# Shaping a minibinder against DinB

The target is the damage-inducible protein DinB, from the FCB group.

Target sequence: MNHLHRLFAHMAWADDRALKSLHDSRSSVAGAMAIYSHVLGAEHTWLTRITGAKAAMAVWPTLTLEECARVGRENVEAFERIIADATAEQLHGGITYRNSAGDEFTSSLEDILLHVALHGAYHRAQVALMLRSAGETPATTDYIFFTRGAPAATQPPR

Starting binder sequence: SDMAEDIRELLRLLARLIKSANSSDASSEEGIQARLQLLLQMRQVVSKMKKSIRSSKNADSKASKAALAALEKLERILDRMIIAIIKKMDGFNF

This is the structural model for those sequences.
């Protein structure tokens, strides 16, 4: 439980730093925005699979910066509630879902939570690469940097 | 000139991209990764060209504005291709 709380605290911090980097960009960032929006769309999709709710957005949504901020907060709050309320039985328990091709899978709640955090880190690296390729200097979102007390929603140290 | 060299580099990268897309390995993970790398290199060259134009003494000329507009169109095309590849690679997570 403590590891999941810390992992999702990192996700909240990292999502916020990436959003600020997109907000502060002076260049066209449409590609980076598409990938960042997918991080949030994937988070939402996994939440609907865990809760049984209907999806409110595509896995690859088109979001404005303001919508990204709102969806990101909603996603983090929902995951934090799931982690806070989960029993050991629920963490090991299976969630059955269908992929976009319609194939059925069952995964433990714990594995889904780990996947969400890892998937976010994977794509935030791509967001950073897209921003750097456009001549911007994005904030680092590395987990180890988070553990050193880096503040959320700030520019990286020079 | 630096602009002429950048144009030659873009053409070289484009030729490599076309060759990779036509190879027997085109649908493999390795082939997809190779094309992604080529597209990112092209994007970096476009960014370098835009920066060079914007920092020139002629940055406000009609010719410079037209060149920037063309490079922005190319950048959008490259971004769409990059995103399409990333969507394909993300298929293992859906």
């Amino acid at each position: 439980m403590n590891h999941l709380h810390r992992l999702f605290a990192h996700m909240a911090w990292a999502d916020d730093r990436a959003l600020k980097s997109l907000h502060d960009s002076r260049s066209s960032v449409a590609g980076a925005m598409a990938i960042y929006s997918h991080v949030l769309g994937a988070e939402h999709t996994w939440l609907t699979r865990i809760t049984g709710a209907k999806a409110a957005m595509a896995v690859w949504p088109t979001l404005t910066l303001e919508e990204c901020a709102r969806v990101g907060r909603e996603n983090v709050e929902a995951f934090e509630r799931i982690i806070a309320d989960a029993t050991a039985e629920q963490l090991h328990g299976g969630i059955t879902y269908r992929n976009s091709a319609g194939d059925e899978f069952t995964s433990s709640l714990e594995d889904i939570l780990l996947h969400v955090a890892l998937h976010g880190a994977y794509h935030r690296a791509q967001v950073a690469l897209m921003l750097r390729s456009a001549g911007e200097t994005p904030a680092t979102t590395d987990y180890i940097f988070f553990t050193r007390g880096a503040p959320a929603a700030t520019q990286p140290p020079r | 000139s630096d602009m002429a060299e950048d144009i030659r580099e873009l053409l070289r990268l484009l030729a490599r991209l076309i060759k990779s897309a036509n190879s027997s390995d085109a649908s493999s993970e390795e082939g997809i990764q190779a094309r992604l790398q080529l597209l990112l290199q092209m994007r970096q060259v476009v960014s370098k060209m835009k920066k060079s134009i914007r920092s020139s003494k002629n940055a406000d000329s009609k010719a410079s504005k037209a060149a920037l507009a063309a490079l922005e169109k190319l950048e959008r095309i490259l971004d769409r291709m990059i995103i399409a590849i990333i969507k394909k690679m993300d298929g293992f997570n859906f």

All structures and binding effects here are computed, not measured.

## Variant 1

If you make D79->N/I82->K/D90->E in this binder, predicted binding goes down. In the binder's third helix, N79 only grazes target G31, where the aspartate packed, and K82 loses the isoleucine's snug fit against target M130. E90 keeps hydrogen bonds to target H119 and H123 but drops the one to H38. A charged lysine is plausibly a poor partner for methionine, though no replacement is tested alone.

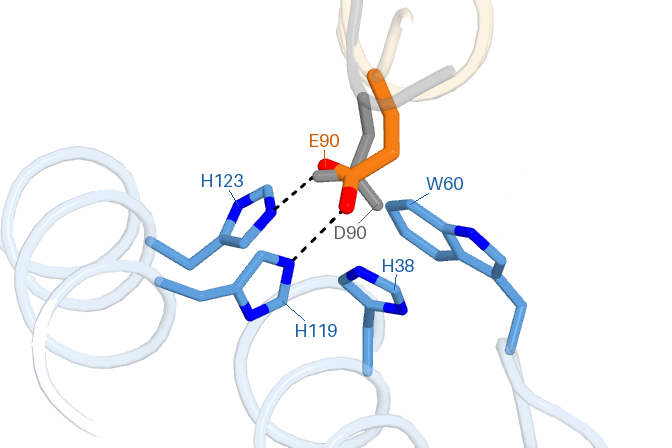
D90->E near target H38, W60, H119 and H123, with the old side chain gray, the new one orange and target residues blue. Dashes in these pictures mark polar contacts in a single prediction; some don't hold up in repeat predictions, and the text doesn't count them.

## Variant 2

Q44->T/K51->R/F94->Q is evaluated for its effect on binding, and the predicted call is neutral. In the second helix, T44 eases away from target S133, while R51 brushes target A134 and G135. At the binder's tail, Q94 loses the backbone hydrogen bond to target R49 and only skims V59 and S100. The starting design stays.

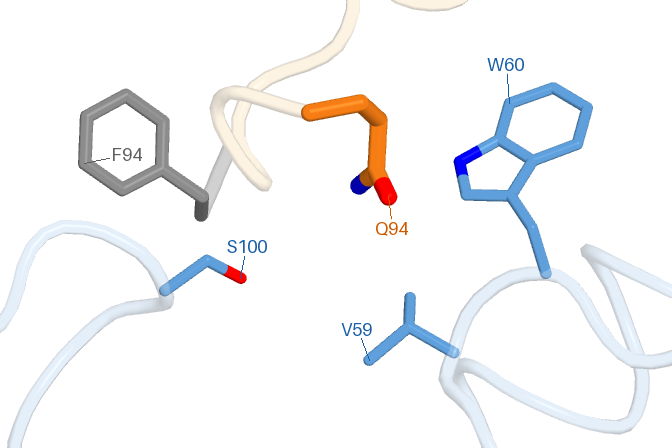
F94->Q near target V59, W60 and S100, with the old binder laid onto the new pose.

## Variant 3

I32->F/I82->V/D90->E against DinB: strongly favorable in the prediction. Binder E90 hydrogen-bonds to target H38, H119 and H123, as the aspartate did, and also packs against H119. V82 keeps a nonpolar contact with target M130, while F32 has no steady partner. Elsewhere, binder D79 gains a hydrogen bond to the backbone of target A30, and binder I83 and F94 reach target W60 and T45, respectively.

Glutamate's extra carbon may let the helix settle better, but variant 1 shows that E90 is no guarantee. All three replacements carry forward as the best design so far.

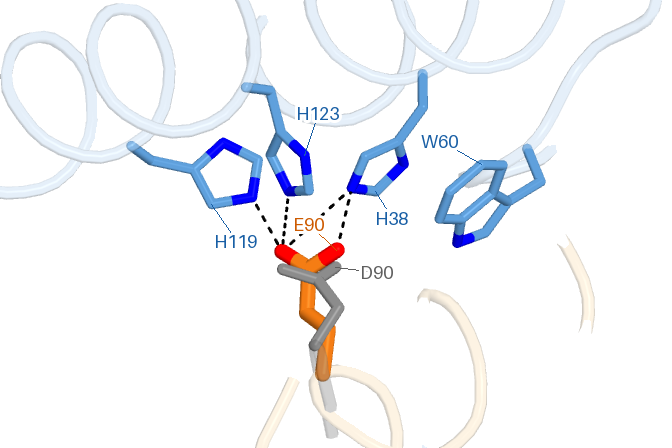
D90->E beside target H38, W60, H119 and H123.

## Variant 4

Make R43->F/I83->V, and modelled binding drops. Binder F43 keeps the contact with target S133 and adds M130. The shorter V83 still meets target G31, A34 and W60 but no longer reaches I35, and binder D79 loses its bond to target A30. A looser fit along the third helix may outweigh what the new ring adds.

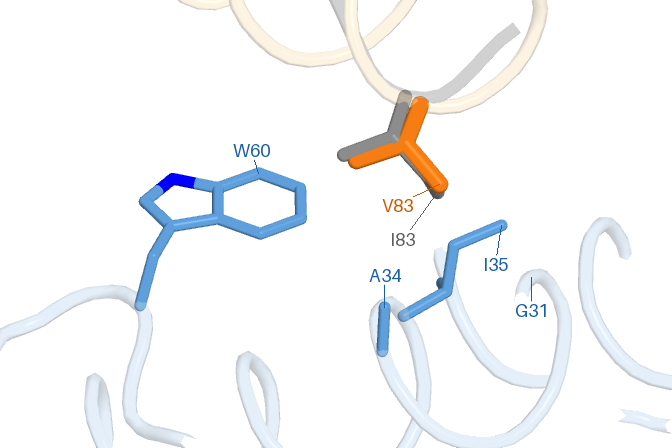
I83->V among target G31, A34, I35 and W60.

## Variant 5

For L40->V/Q44->T, the computed call is favorable. Both sit in the binder's second helix. V40 packs against target L129 just as leucine did, while T44 gives up a backbone-to-backbone hydrogen bond with target S133 and hardly touches it. These contacts don't explain the gain. The pair carries forward into the best design so far.

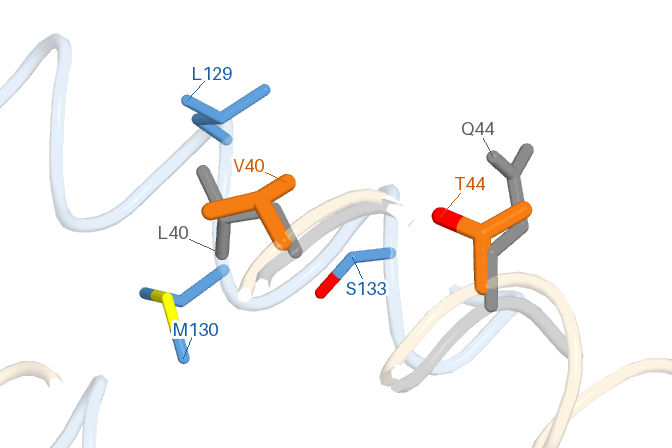
L40->V and Q44->T alongside target L129, M130 and S133.

## Variant 6

D60->K/M81->L/F94->Q: predicted to be unfavorable. Binder positions 60 and 81 make no steady target contact before or after. F94 had been lying against target A42, T45, V59 and H119, with its backbone bonded to R49, whereas Q94 merely brushes target N99. Binder F92 also slips off target A101. The loosened tail is the likeliest cost, and the replacements are dropped.

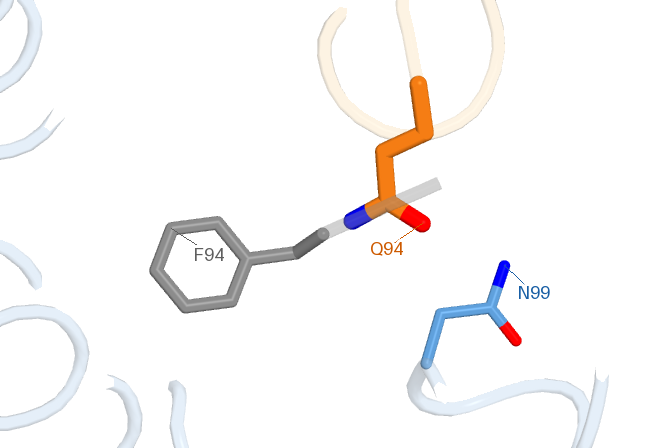
F94->Q near target N99, with the old binder laid onto the new pose.

## Variant 7

If you make R43->H/S47->Q/N93->V, predicted binding falls sharply. Binder H43 still rests on target S133, and V93 makes only glancing contacts. Binder S47 had packed against target A134 and hydrogen-bonded to its backbone, while the longer Q47 loses both and lands on G135.

Binder D79 also loses its bonds to the backbone of target A30 and G31, and binder F92 leaves target A101. New bonds from binder F94 to target S100 apparently cannot compensate. A short serine may be what lets the second helix sit close.

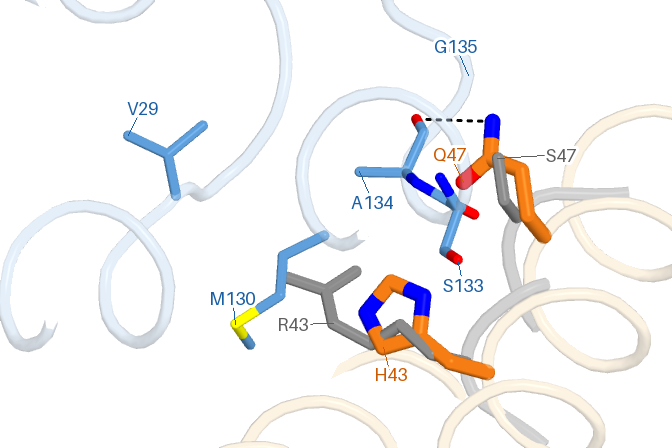
S47->Q and R43->H near target V29, M130, S133, A134 and G135.

## Variant 8

I83->L/K87->H is evaluated next, and the predicted call is strongly unfavorable. Binder I83 had fitted against target G31, A34, I35 and W60, with binder K87 also lying on W60. The variant cannot be placed reliably on the target, so its contacts are unknown. This patch may depend on isoleucine's branching, lysine's long flexible chain, or both.

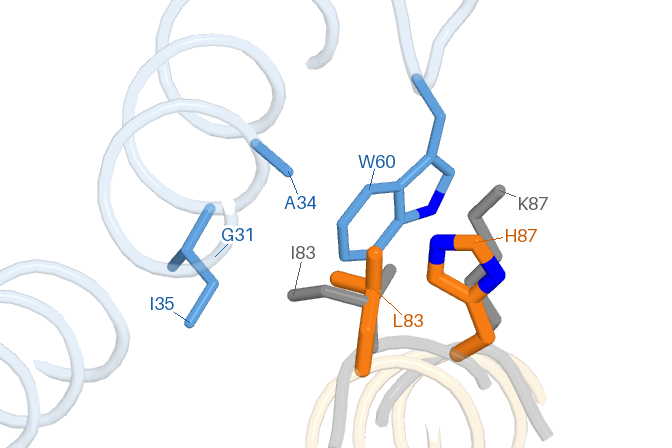
I83->L and K87->H with target G31, A34, I35 and W60.

## Variant 9

R54->M/E90->Y/F92->H against DinB: strongly unfavorable in the prediction. Binder position 54 has no steady contact either way. Y90 abandons target H38, H119 and H123 to pack and hydrogen-bond with Y122. Binder H92 trades the contacts with target N99 and A101 for a backbone bond to S100, and binder I83 leaves target I35. A bulky, neutral ring is probably a poor substitute for a carboxylate among histidines.

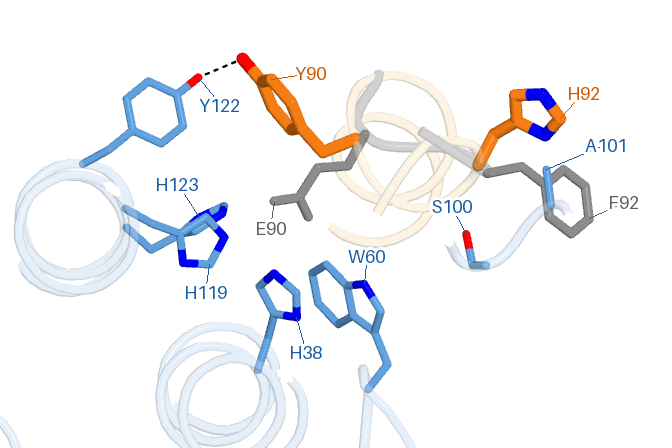
E90->Y and F92->H amid target H38, W60, S100, A101, H119, Y122 and H123.

## Variant 10

Make I7->L/M89->H/F94->Q, and modelled binding goes up. Binder L7 has no steady target contact, and H89 just grazes target Y122. Q94 keeps the phenylalanine's packing against target A42, V59 and H119 and its backbone bond to R49. It adds hydrogen bonds to target W46, H115 and H119, which a phenyl ring cannot make, plus backbone bonds to S100. Binder I83 does lose touch with target I35 and W60.

The same glutamine found no such network in variants 2 and 6, so its value seems to depend on the rest of the binder. This trio joins the best design so far.

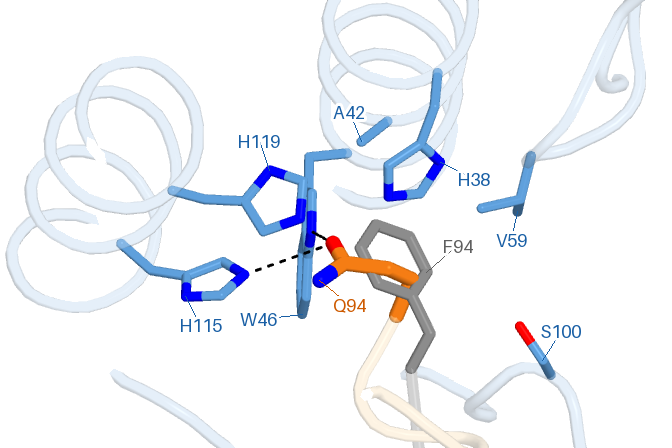
F94->Q surrounded by target H38, A42, W46, V59, S100, H115 and H119.

## Variant 11

For L36->F/A66->K/F92->G, the computed call is neutral. Binder F36 newly packs against target Q126 and L129, though binder I86 loses Q126, and K66 finds no partner. G92 gives up the ring's packing on target S100 and A101 but keeps the backbone bond to N99, while binder I83 regains target W60. Gains and losses may cancel, and nothing carries forward.

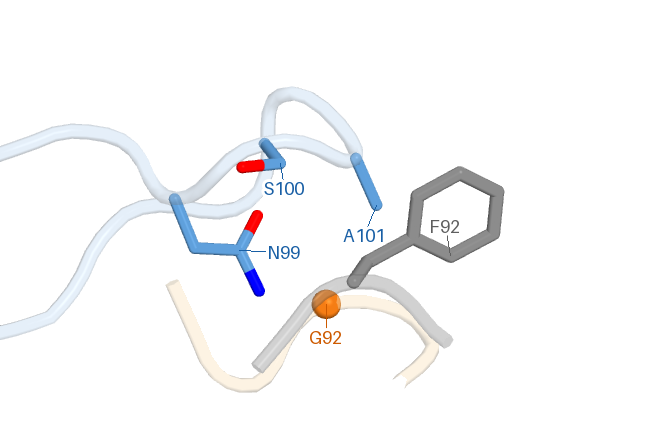
F92->G next to target N99, S100 and A101.

## Variant 12

A34->K/K51->R/R80->K: no predicted effect to speak of. None of these binder positions had a steady target contact, and afterward only R51 brushes target G135. Positively charged side chains seem to be tolerated here, away from the main interface. The best design so far is unchanged.

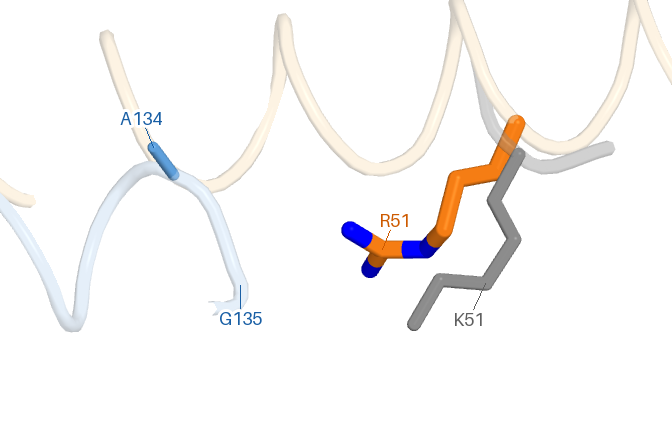
K51->R near target A134 and G135.

## Variant 13

If you make F32->I/D79->N/E90->N, predicted binding goes down steeply. Binder I32 loses the ring's light touch on target Y122 and Q126. N79 still packs on target G31 but forms no backbone bonds there or at A30, and N90 bonds only to target H38, letting go of H119 and H123.

The binder's tail also loses bonds to target N99 and H115, although binder R43 gains some with target M130 and S133. Replacing both acids with neutral amides probably weakens the anchors at either end of the third helix's contact strip.

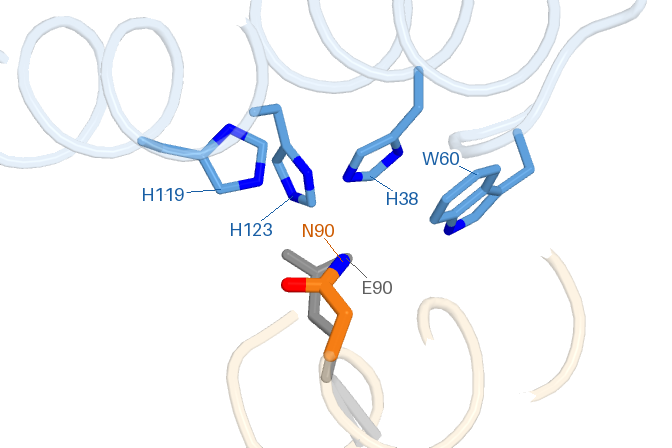
E90->N facing target H38, W60, H119 and H123.

## Variant 14

Q33->N/K87->E/F92->Y is evaluated, and the predicted call is unfavorable. Binder Y92 reaches target D103 and F105, hydrogen-bonding to D103, while N33 loses a faint contact with target Y122. E87 still lies against target W60, but a negative charge may suit an aromatic ring less well than lysine does. Binder I86, E90 and Q94 also lose contacts with target Q126, H38 and W46, respectively, so the cause is hard to place.

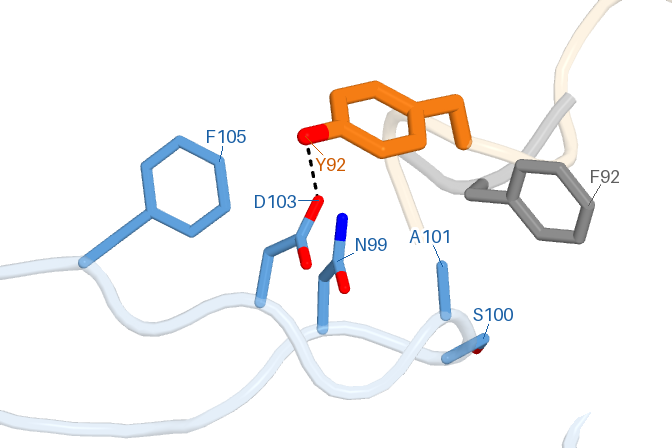
F92->Y near target N99, S100, A101, D103 and F105.

## Variant 15

R35->Q/F92->G against DinB: essentially no effect in the prediction. Binder position 35 has no steady contact in either form. As in variant 11, G92 sheds the packing on target S100 and A101 while keeping its backbone bond to N99, and binder I83 regains target W60. The ring at position 92 looks dispensable, but F92 stays.

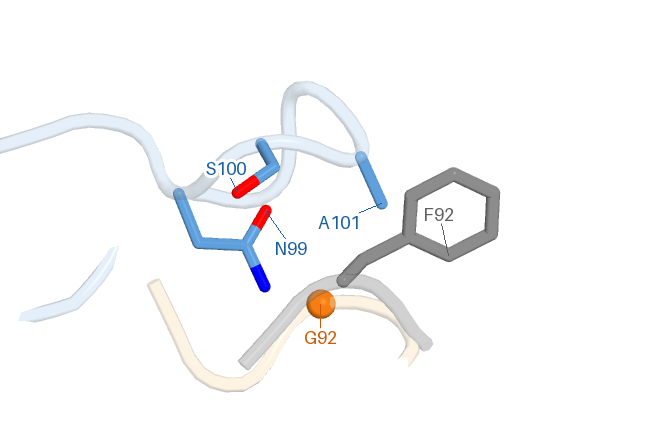
F92->G beside target N99, S100 and A101.

## Variant 16

Make R43->E/V82->A/E90->I, and modelled binding plunges. Binder R43 had rested on target S133, V82 on M130, and E90 among the histidines. No dependable bound arrangement emerges, so new contacts can't be read. Isoleucine's side chain cannot hydrogen-bond, which makes position 90 a natural suspect, though the charge reversal at 43 and the smaller residue at 82 could contribute.

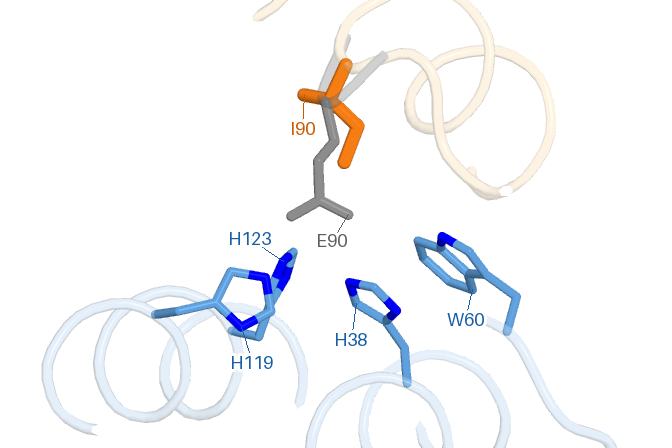
E90->I near target H38, W60, H119 and H123, with the variant laid onto the earlier design's pose.

## Variant 17

For D79->E/E90->W/F92->N, the computed call is strongly unfavorable. Again the binder's placement is too uncertain to assign contacts. Tryptophan may be too bulky for the target histidines that E90 held, and E79 may overshoot the backbone of target A30 and G31. N92 also removes the ring that lay on target S100 and A101, though glycine was tolerated there.

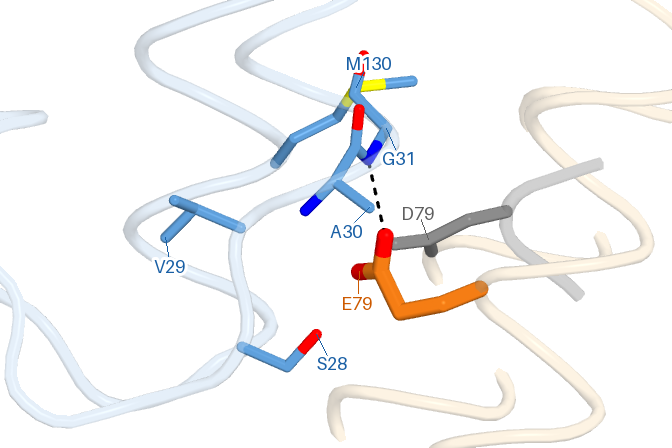
D79->E near target S28, V29, A30, G31 and M130.

## What DinB wants from a binder

The best design overall is variant 10, which combines I7->L/I32->F/L40->V/Q44->T/I82->V/M89->H/D90->E/F94->Q. It is predicted to bind far better than the start, with a confidently modelled interface.

Final binder sequence: SDMAEDLRELLRLLARLIKSANSSDASSEEGFQARLQLLVQMRTVVSKMKKSIRSSKNADSKASKAALAALEKLERILDRMVIAIIKKHEGFNQ

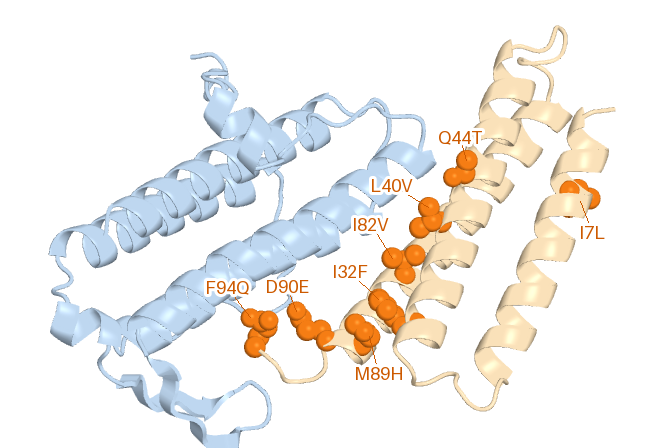
The final complex, with the target pale blue, the binder pale orange and side chains that differ from the start as orange spheres.

Replacements always came in groups, so lessons about single positions are inferences. The predictions favor a third helix anchored by acids: glutamate at binder position 90 for target H38, H119 and H123, and aspartate at 79 for the backbone of target A30 and G31. Between them, they favor nonpolar packing, with binder V82 on target M130, I83 on G31 and A34, and I86 on I35, W60 and Q126. The long chain of binder K87 also lies on target W60.

In the second helix, they favor compact side chains at 40 and 47, valine against target L129 and serine at A134, with binder R43 on target S133. At the tail, glutamine suits position 94 when it can reach target W46, H115 and H119. Position 92 bonds to target N99 through its backbone and can do without a ring.

The predictions argue against aromatic, aliphatic or amide side chains at 90, departures from D79, I83 or K87, lysine or alanine at 82, and a longer side chain at 47.